Mutations in a nanobody against a TOBE domain-containing protein

The target is a TOBE domain-containing protein from Rhodobacterales: MNFLSVTKTADRLMFGDGQSVAASGKLAELPNGNYMAGFRPNHLEIAKHSPDALEFTATLSVTEITGSETFVHLDHHGERWVGLIHGVHSLDIGKPITVHLDPSHVYIFGEDGRLFAPASYALAA

The starting nanobody, numbered sequentially along its chain: QVQLQESGGGLVQPGGSLRLSCAASGTDFHFDPTGWYRQAPGKERELVASIITERRIHYAESVEGRFTISRDNVKNTLYLQMNSLKPEDTAMYYCRDGIDDSWGQGTQVTVSS

Structure prediction before any mutation:
């Protein structure tokens, strides 16, 4: 699972790069403060499949082609991410790439690893 | 769907040791974050220990230095080594896959002289 820092501020989850999503339902009840957003490698995408997708720029460090799939190893602000992308891709190691993440696939954890919200919770861009 | 089976509980004297095991079955057991919780009678469940990432482990302050969480990826099993047990550690202990919203039956730990 990949992680990135998020901050709960009133009715929003802030990703620290100007992006935010509405915190509704149980997420609206979370105390303001710092949390971790978690997501699975297979939900990190090169193509944008939703207008609400989050966008991140990360540096490609390694690619591994395994059959019909490509593992990408990324550095996002000192955090290591792994993406599992369908198909065989030729990507430039050491260069920035743009990746996308649908917020519906994000889990919210406390810094102690306690789950606060599963990926099926409603998020609004 | 993950099914979790806790074991290894029992009655032990203060200062004793127990090793809890959590066997997972099904297709969706996720190792990060994964942890142990406990619930004493009339109290809410509390986090005891978690493996947040493969290199980051968290312990509740009340158990730090006495309990050790570990896992065996070959056996698909999570462990809690509990040393220097105190009466305050008496509780039902549960393991949890960090993204699963379900709980098993737990395993009872009783620390009594």
């Amino acid at each position: 699972m990949n992680f990135l820092s998020v901050t709960k501020t009133a009715d929003r989850l802030m990703f620290g790069d100007g992006q935010s999503v509405a915190a509704s339902g149980k997420l609206a009840e979370l105390p303001n403060g710092n949390y971790m957003a978690g997501f699975r490698p297979n939900h990190l995408e090169i193509a944008k499949h939703s207008p609400d997708a989050l966008e991140f720029t990360a540096t490609l460090s390694v690619t591994e082609i395994t059959g019909s799939e490509t593992f990408v190893h990324l550095d996002h602000h000192g955090e290591r991410w792994v993406g599992l992308i369908h198909g065989v891709h030729s990507l430039d190691i050491g260069k920035p790439i743009t990746v996308h993440l649908d917020p519906s696939h994000v889990y919210i954890f406390g810094e102690d690893g306690r789950l606060f919200a599963p990926a099926s919770y409603a998020l609004a861009a | 769907q993950v099914q979790l089976q806790e074991s290894g509980g029992g009655l032990v004297q203060p200062g004793g040791s127990l090793r809890l095991s959590c066997a997972a079955s099904g297709t969706d057991f996720h190792f990060d974050p994964t942890g142990w919780y406990r619930q004493a009678p009339g109290k809410e469940r509390e986090l005891v220990a978690s493996i947040i990432t493969e290199r980051r482990i968290h312990y509740a302050e009340s158990v730090e230095g006495r309990f050790t969480i570990s896992r065996d990826n070959v056996k698909n099993t999570l462990y809690l080594q509990m040393n220097s047990l105190k009466p305050e550690d008496t509780a039902m202990y549960y393991c949890r896959d960090g993204i699963d919203d379900s709980w098993g039956q737990g395993t009872q730990v009783t620390v009594s002289s």

All structures and outcomes described here are computed predictions, and none has been measured.

The first mutant changes Asp100 to Tyr in the binder's CDR3, and its predicted affinity comes out about even with the starting design. The aspartate has no steady partner, and the larger tyrosine only grazes the target's Arg40, so this position seems to lie at the rim of the interface. The starting design remains the baseline.

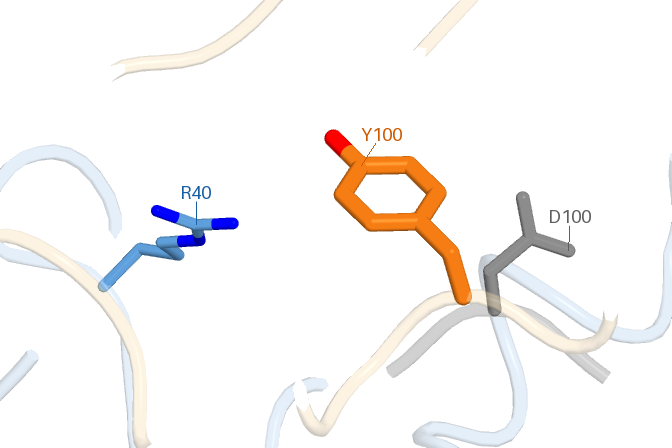
Asp100 to Tyr near target Arg40, with the old side chain in gray, the new one in orange and the target in blue. These views use one predicted model apiece and draw its polar contacts as dashes; the text counts only contacts that most of the models share.

With Pro33 to Glu, Ile52 to Phe, Arg55 to Gly and Gly98 to Thr applied together, predicted binding is greatly reduced. In the baseline, Pro33 of CDR1 rests against target Phe3 and Phe109, and Ile52 of CDR2 against target Met36, Asp112 and Gly113. The mutant cannot be placed reliably. A charge beside the aromatic rings or extra bulk at 52 could be responsible, but the mutations cannot be separated.

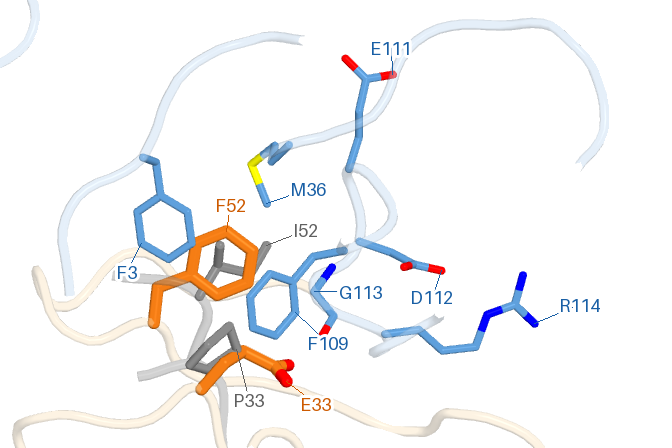
Ile52 to Phe and Pro33 to Glu, laid onto the baseline pose, with target Phe3, Met36 and Phe109.

Introducing Asp32 to Leu, Arg55 to Lys, His58 to Lys and Gly98 to Ala is expected to lower binding sharply. The binder's His58 had leaned on target Asp112, while its Asp32 lay just within reach of target Met1 and Arg40. Lysine might seem a natural partner for Asp112, yet no convincing complex emerges, and the contacts do not identify the cause.

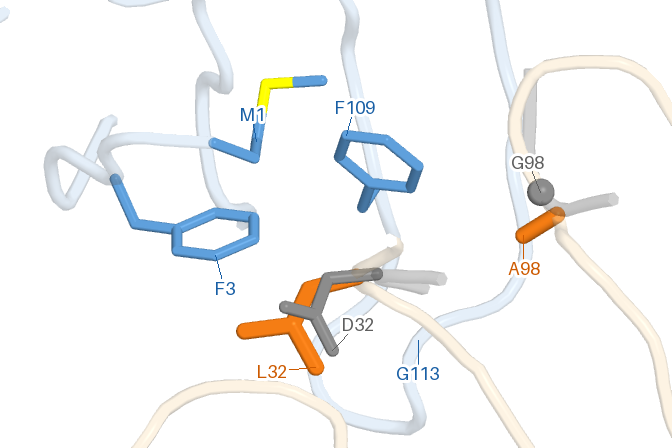
Gly98 to Ala and Asp32 to Leu, with target Met1, Phe3, Phe109 and Gly113.

The mutant combining Asp32 to Phe, Pro33 to Phe, Ser50 to Gly and Ile99 to Leu shows much poorer predicted binding. Ser50 in CDR2 had hydrogen-bonded to the backbone of target Asp112, and Ile99 in CDR3 had sat against target Tyr107. Now the binder's position is uncertain. Glycine removes the hydroxyl and the new rings may crowd CDR1, either of which could matter.

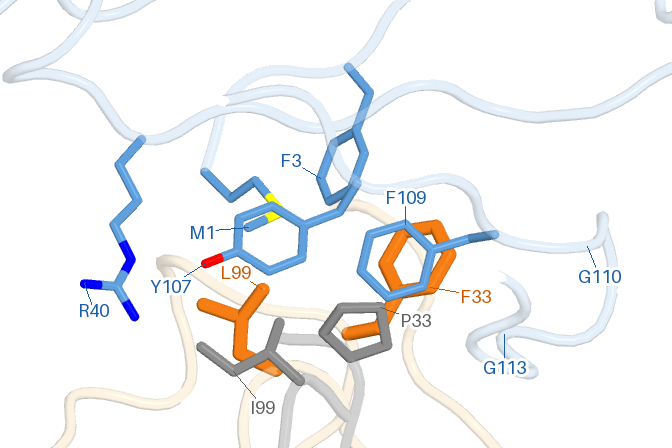
Pro33 to Phe and Ile99 to Leu, with target Phe3, Tyr107 and Phe109.

Carrying only Ser50 to Glu, the binder is predicted to bind far worse than the baseline. Serine's short side chain sits close enough to hydrogen-bond to the backbone of target Asp112, whereas the glutamate mutant finds no dependable orientation. A longer, charged group probably has little room there, and it would also face an acidic stretch of the target.

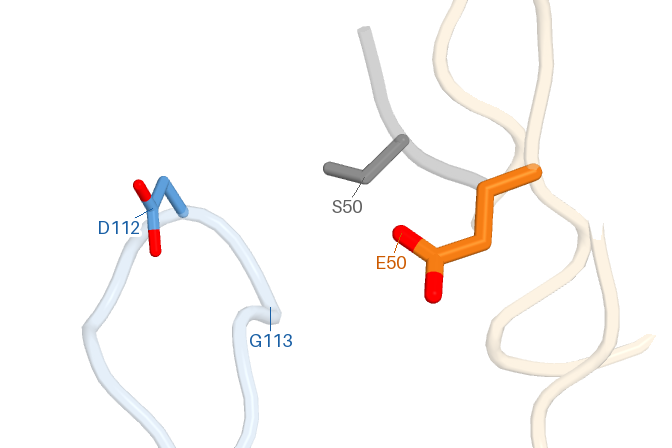
Ser50 to Glu beside target Asp112 and Gly113.

Pro33 to Leu on its own makes the modelled binding much worse. The compact proline ring had fitted against target Phe3 and Phe109, and with leucine no clear binding mode is found. Since leucine is also hydrophobic, the likely difficulty is its size, which may hold CDR1 away from the aromatic patch.

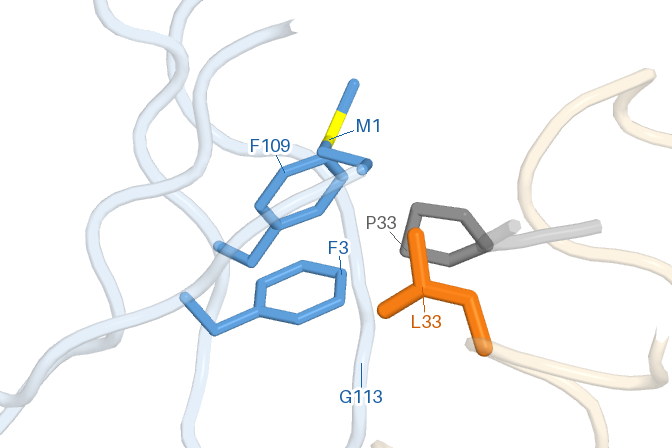
Pro33 to Leu, with target Met1, Phe3, Phe109 and Gly113.

For Ile52 to Val, the predicted affinity comes out roughly level with the baseline. Valine touches the same target residues as isoleucine, namely Met36, Asp112 and Gly113, so the extra carbon appears to contribute little. The baseline keeps its isoleucine.

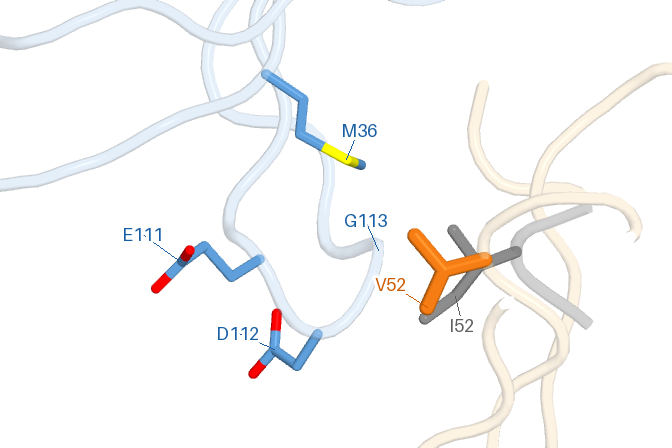
Ile52 to Val, with target Met36, Glu111, Asp112 and Gly113.

With Ser50 to Pro, binding is expected to fall steeply. The hydrogen bond to the backbone of target Asp112 gives way to a complex too uncertain to interpret. Proline has no hydroxyl and may distort the binder's strand. Together with the glutamate result, this suggests that the site depends on a small hydrogen-bonding side chain.

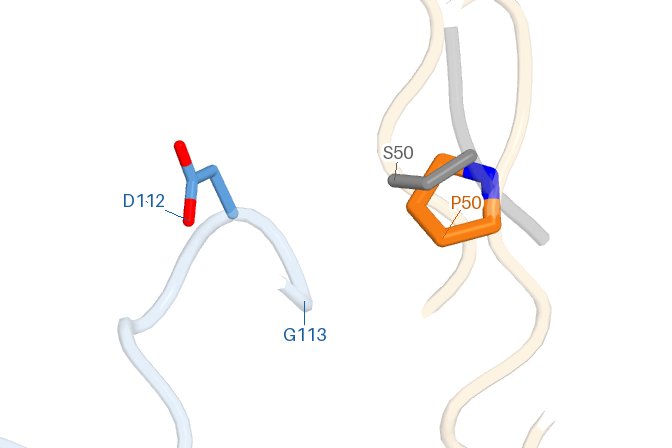
Ser50 to Pro beside target Asp112 and Gly113.

Introducing Gly98 to Asn in CDR3 is predicted to raise binding. Glycine only brushed target Phe109 and Leu115, whereas asparagine makes a hydrogen bond to the backbone of target Gly113. The binder's framework residue Leu47 also gains contact with target Arg114. The amide plausibly gives another hold on the loop that Ser50 already engages. This mutant becomes the baseline.

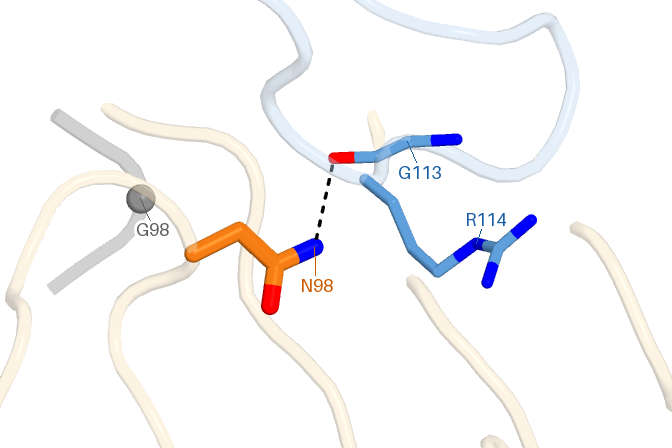
Gly98 to Asn, with target Gly113 and Arg114.

The Arg56 to His mutant, in CDR2, shows better predicted binding. Arginine lay against target Met36 and formed a salt bridge with target Glu79, and histidine keeps only the methionine contact. Elsewhere, the binder's Asn98 settles against target Gly113 and its Ile52 leaves target Asp112. A compact ring may suit methionine better than a long, flexible cation does, though the contacts do not clearly explain the gain. His56 is carried forward.

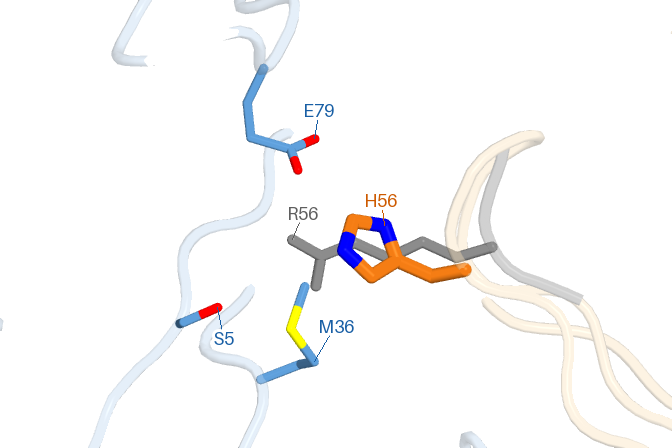
Arg56 to His, with target Ser5, Met36 and Glu79.

Carrying Pro33 to Ala, Ile52 to Leu, Ile57 to Lys and Asn98 to Glu, the binder is predicted to bind better than the baseline. Ala33 keeps target Phe109 but lets go of Phe3, while Leu52 adds Phe109 to the contacts isoleucine made with target Phe3, Met36 and Gly113. Neither residue at 57 has a steady partner.

Glu98 exchanges asparagine's hold on target Gly113 for contact with Arg114 and a hydrogen bond to the Leu115 backbone, bringing an acid beside a basic residue. The binder's Asp32 and Ile99 also close in on target Met1, with Asp32 hydrogen-bonding to its backbone. The hydrophobic patch may simply be better filled, but no single mutation can take the credit. All four enter the baseline.

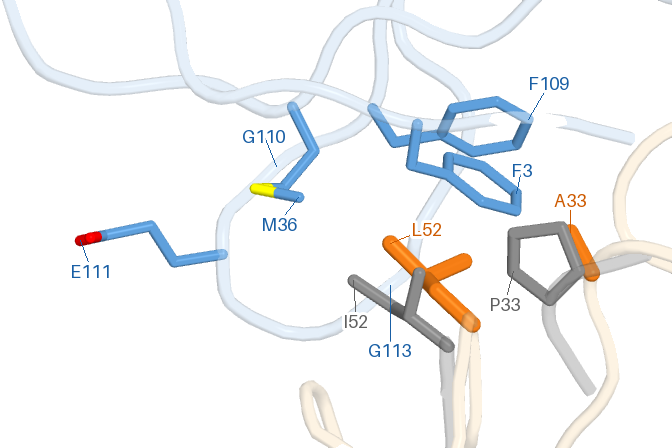
Ile52 to Leu and Pro33 to Ala, with target Phe3, Met36, Phe109 and Gly113.

On this new background, Asp100 to Tyr makes no appreciable difference to modelled binding. Once again the aspartate has no lasting contact and the tyrosine merely skims target Arg40. An aromatic ring apparently gains little with so little surface to lie on, and Asp100 stays.

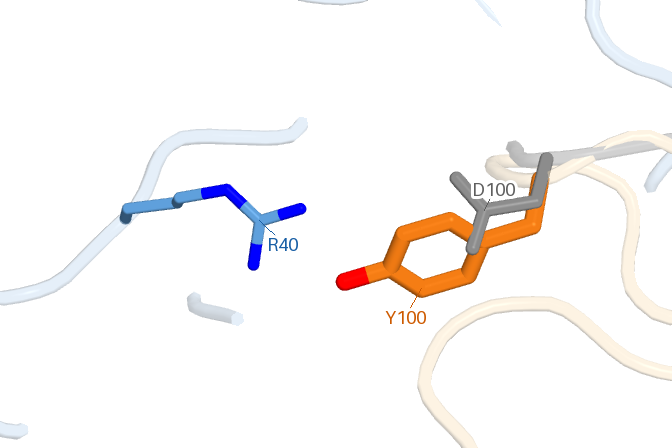
Asp100 to Tyr near target Arg40.

For His56 to Gly, the predicted affinity comes out far behind the baseline. Histidine covered target Met36, and glycine makes no steady contact. The binder's Arg55 now meets the methionine instead, but its Thr53 loses target Phe3. Since both arginine and histidine reached Met36, a substantial side chain at 56 probably helps to seat CDR2.

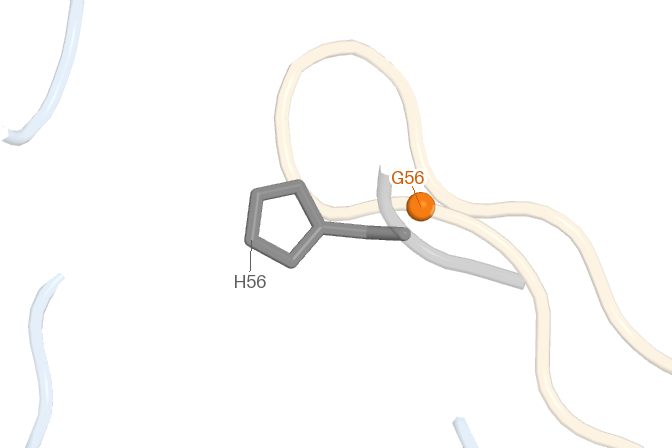
His56 to Gly, with the old binder laid onto the new pose and no target residue near enough to draw.

With Arg55 to Thr in CDR2, predicted binding is essentially maintained. In the current baseline the arginine lies against target Gly78 and hydrogen-bonds to its backbone. Threonine bonds to neighbouring Glu79 instead, while the binder's Glu98 loses its bond to the target's Leu115 backbone. The changes seem to balance, and the baseline stands.

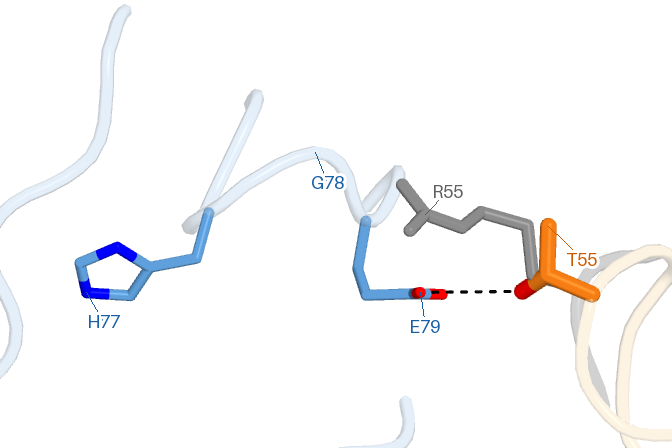
Arg55 to Thr, with target His77, Gly78 and Glu79.

Introducing Glu98 to Arg is expected to lower binding greatly. Arginine still touches target Arg114, but it contacts Gly113 and hydrogen-bonds to that backbone in place of Leu115's. The binder's Leu47 also comes away from target Asp112. Asparagine bonded to Gly113 with a favorable result, so that bond is unlikely to be the trouble. A bulky positive group beside Arg114 is the more plausible cause.

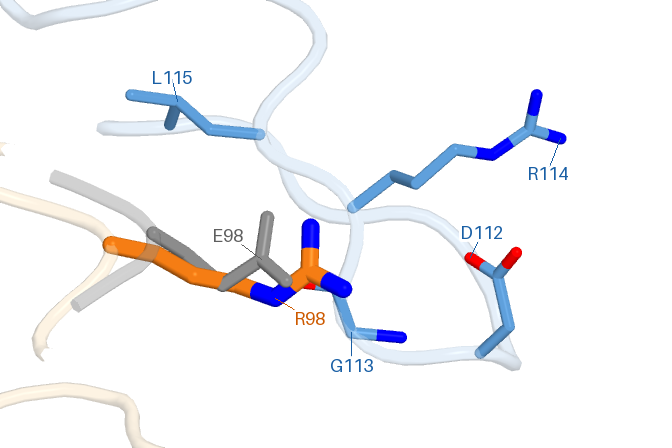
Glu98 to Arg, with target Asp112, Gly113, Arg114 and Leu115.

The Ser50 to Trp mutant shows far poorer computed binding. Where serine bonded to the backbone of target Asp112, there is now a large indole to accommodate, and the binder has no well-defined placement. This again fits a confined site that needs a small polar group.

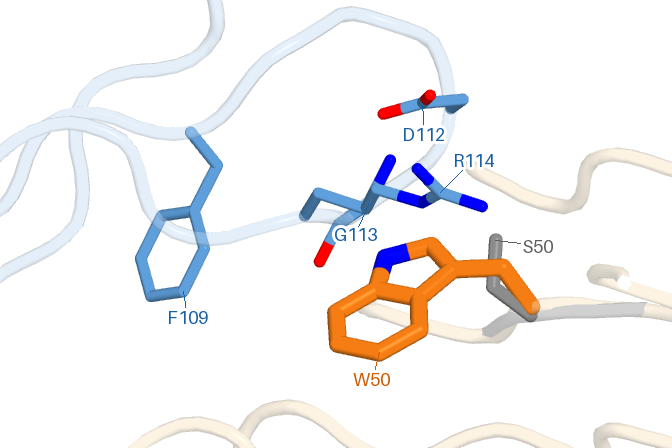
Ser50 to Trp, laid onto the baseline pose, with target Phe109, Asp112, Gly113 and Arg114.

Carrying Ser50 to Asp, Leu52 to Ile, His56 to Arg and Ile99 to Glu, the binder is predicted to bind much worse than the baseline. No trustworthy arrangement is found. The mutations at 52 and 56 restore residues that earlier complexes accommodated, so suspicion falls on the acids, although neither is isolated. Asp50 would face target Asp112, and Glu99 replaces a hydrophobic contact with target Met1 and Phe109.

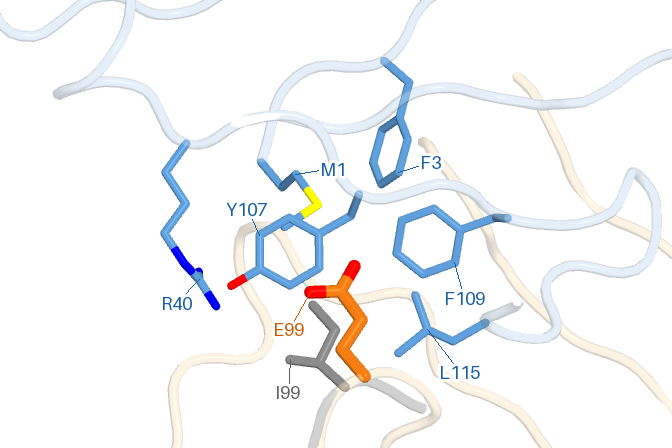
Ile99 to Glu, laid onto the baseline pose, with target Met1, Phe3, Tyr107 and Phe109.

Together, Asp32 to Leu, Leu52 to Ile, Arg55 to Lys and Glu98 to Tyr make the modelled binding far worse. The baseline's Asp32 forms a salt bridge with target Arg40 and bonds to the Met1 backbone, while its Glu98 engages target Arg114 and Leu115. The mutant's docking is unresolved. Removing both acids may release these polar anchors, but the share of each mutation is unknown.

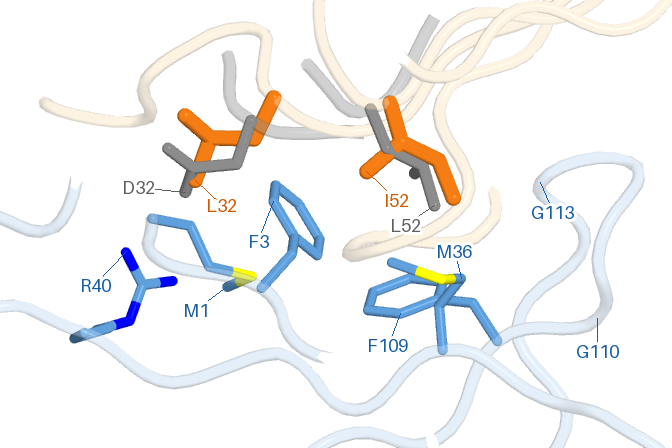
Leu52 to Ile and Asp32 to Leu, with target Met1, Phe3, Met36, Arg40 and Phe109.

For Arg55 to Ile, the predicted affinity comes out about even with the baseline. Isoleucine gives up the hydrogen bond to the backbone of target Gly78 and makes only glancing contact with Gly78 and Glu79. As with threonine, the arginine's contacts appear dispensable, and the baseline is unchanged.

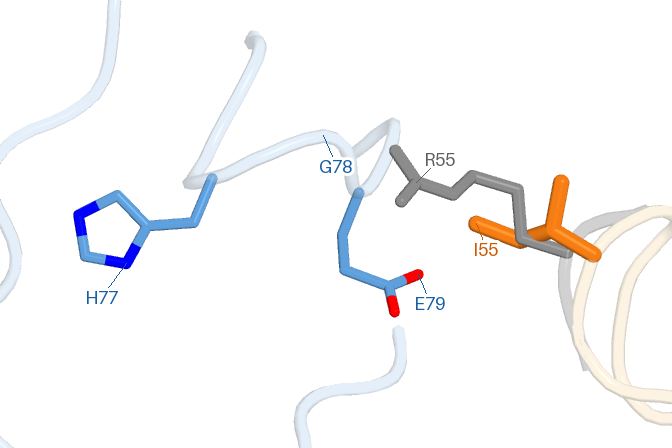
Arg55 to Ile, with target His77, Gly78 and Glu79.

The best design overall differs from the start by Pro33 to Ala, Ile52 to Leu, Arg56 to His, Ile57 to Lys and Gly98 to Glu. It is predicted to bind far better than the starting nanobody, with moderate confidence in the modelled interface.

Its sequence is: QVQLQESGGGLVQPGGSLRLSCAASGTDFHFDATGWYRQAPGKERELVASILTERHKHYAESVEGRFTISRDNVKNTLYLQMNSLKPEDTAMYYCRDEIDDSWGQGTQVTVSS

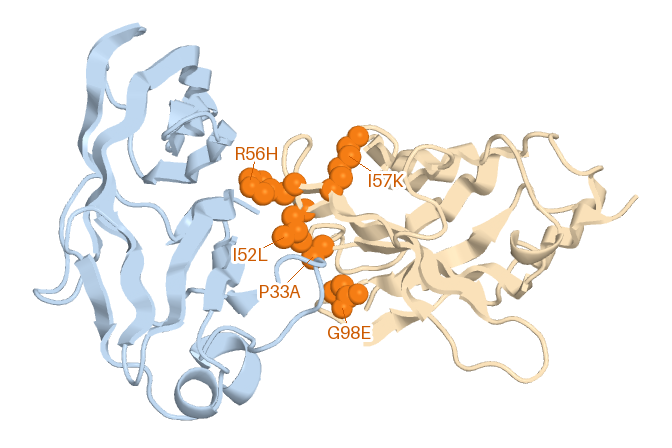
The whole final complex, with the target in pale blue, the binder in pale orange and the side chains that differ from the start as orange spheres.

The predictions favor a binder that covers the target's hydrophobic patch with modestly sized side chains. Ala33 meets target Phe109, Leu52 spans target Phe3, Met36 and Phe109, Thr53 touches target Phe3, and Ile99 lies against target Met1 and Phe109. Position 56 needs a side chain that reaches target Met36, and histidine fares best of those tried.

Around that patch, they favor polar groups that engage the target's backbone, especially the loop from Asp112 to Leu115. The binder's Ser50 bonds to the Asp112 backbone, with its Leu47 and His58 resting against the same residue. Position 98 suits a hydrogen-bonding amide or acid, and the binder's Asp32 holds target Met1 and Arg40. Binder positions 55 and 100 tolerate the substitutions tried but gain nothing from them.

The changes to avoid, on these predictions, are replacing Ser50, enlarging position 33, stripping the side chain from 56, and putting arginine at 98 beside the target's Arg114. Acids at 33 or 99, facing the aromatic patch, also look unfavorable, though that evidence comes only from combined mutations.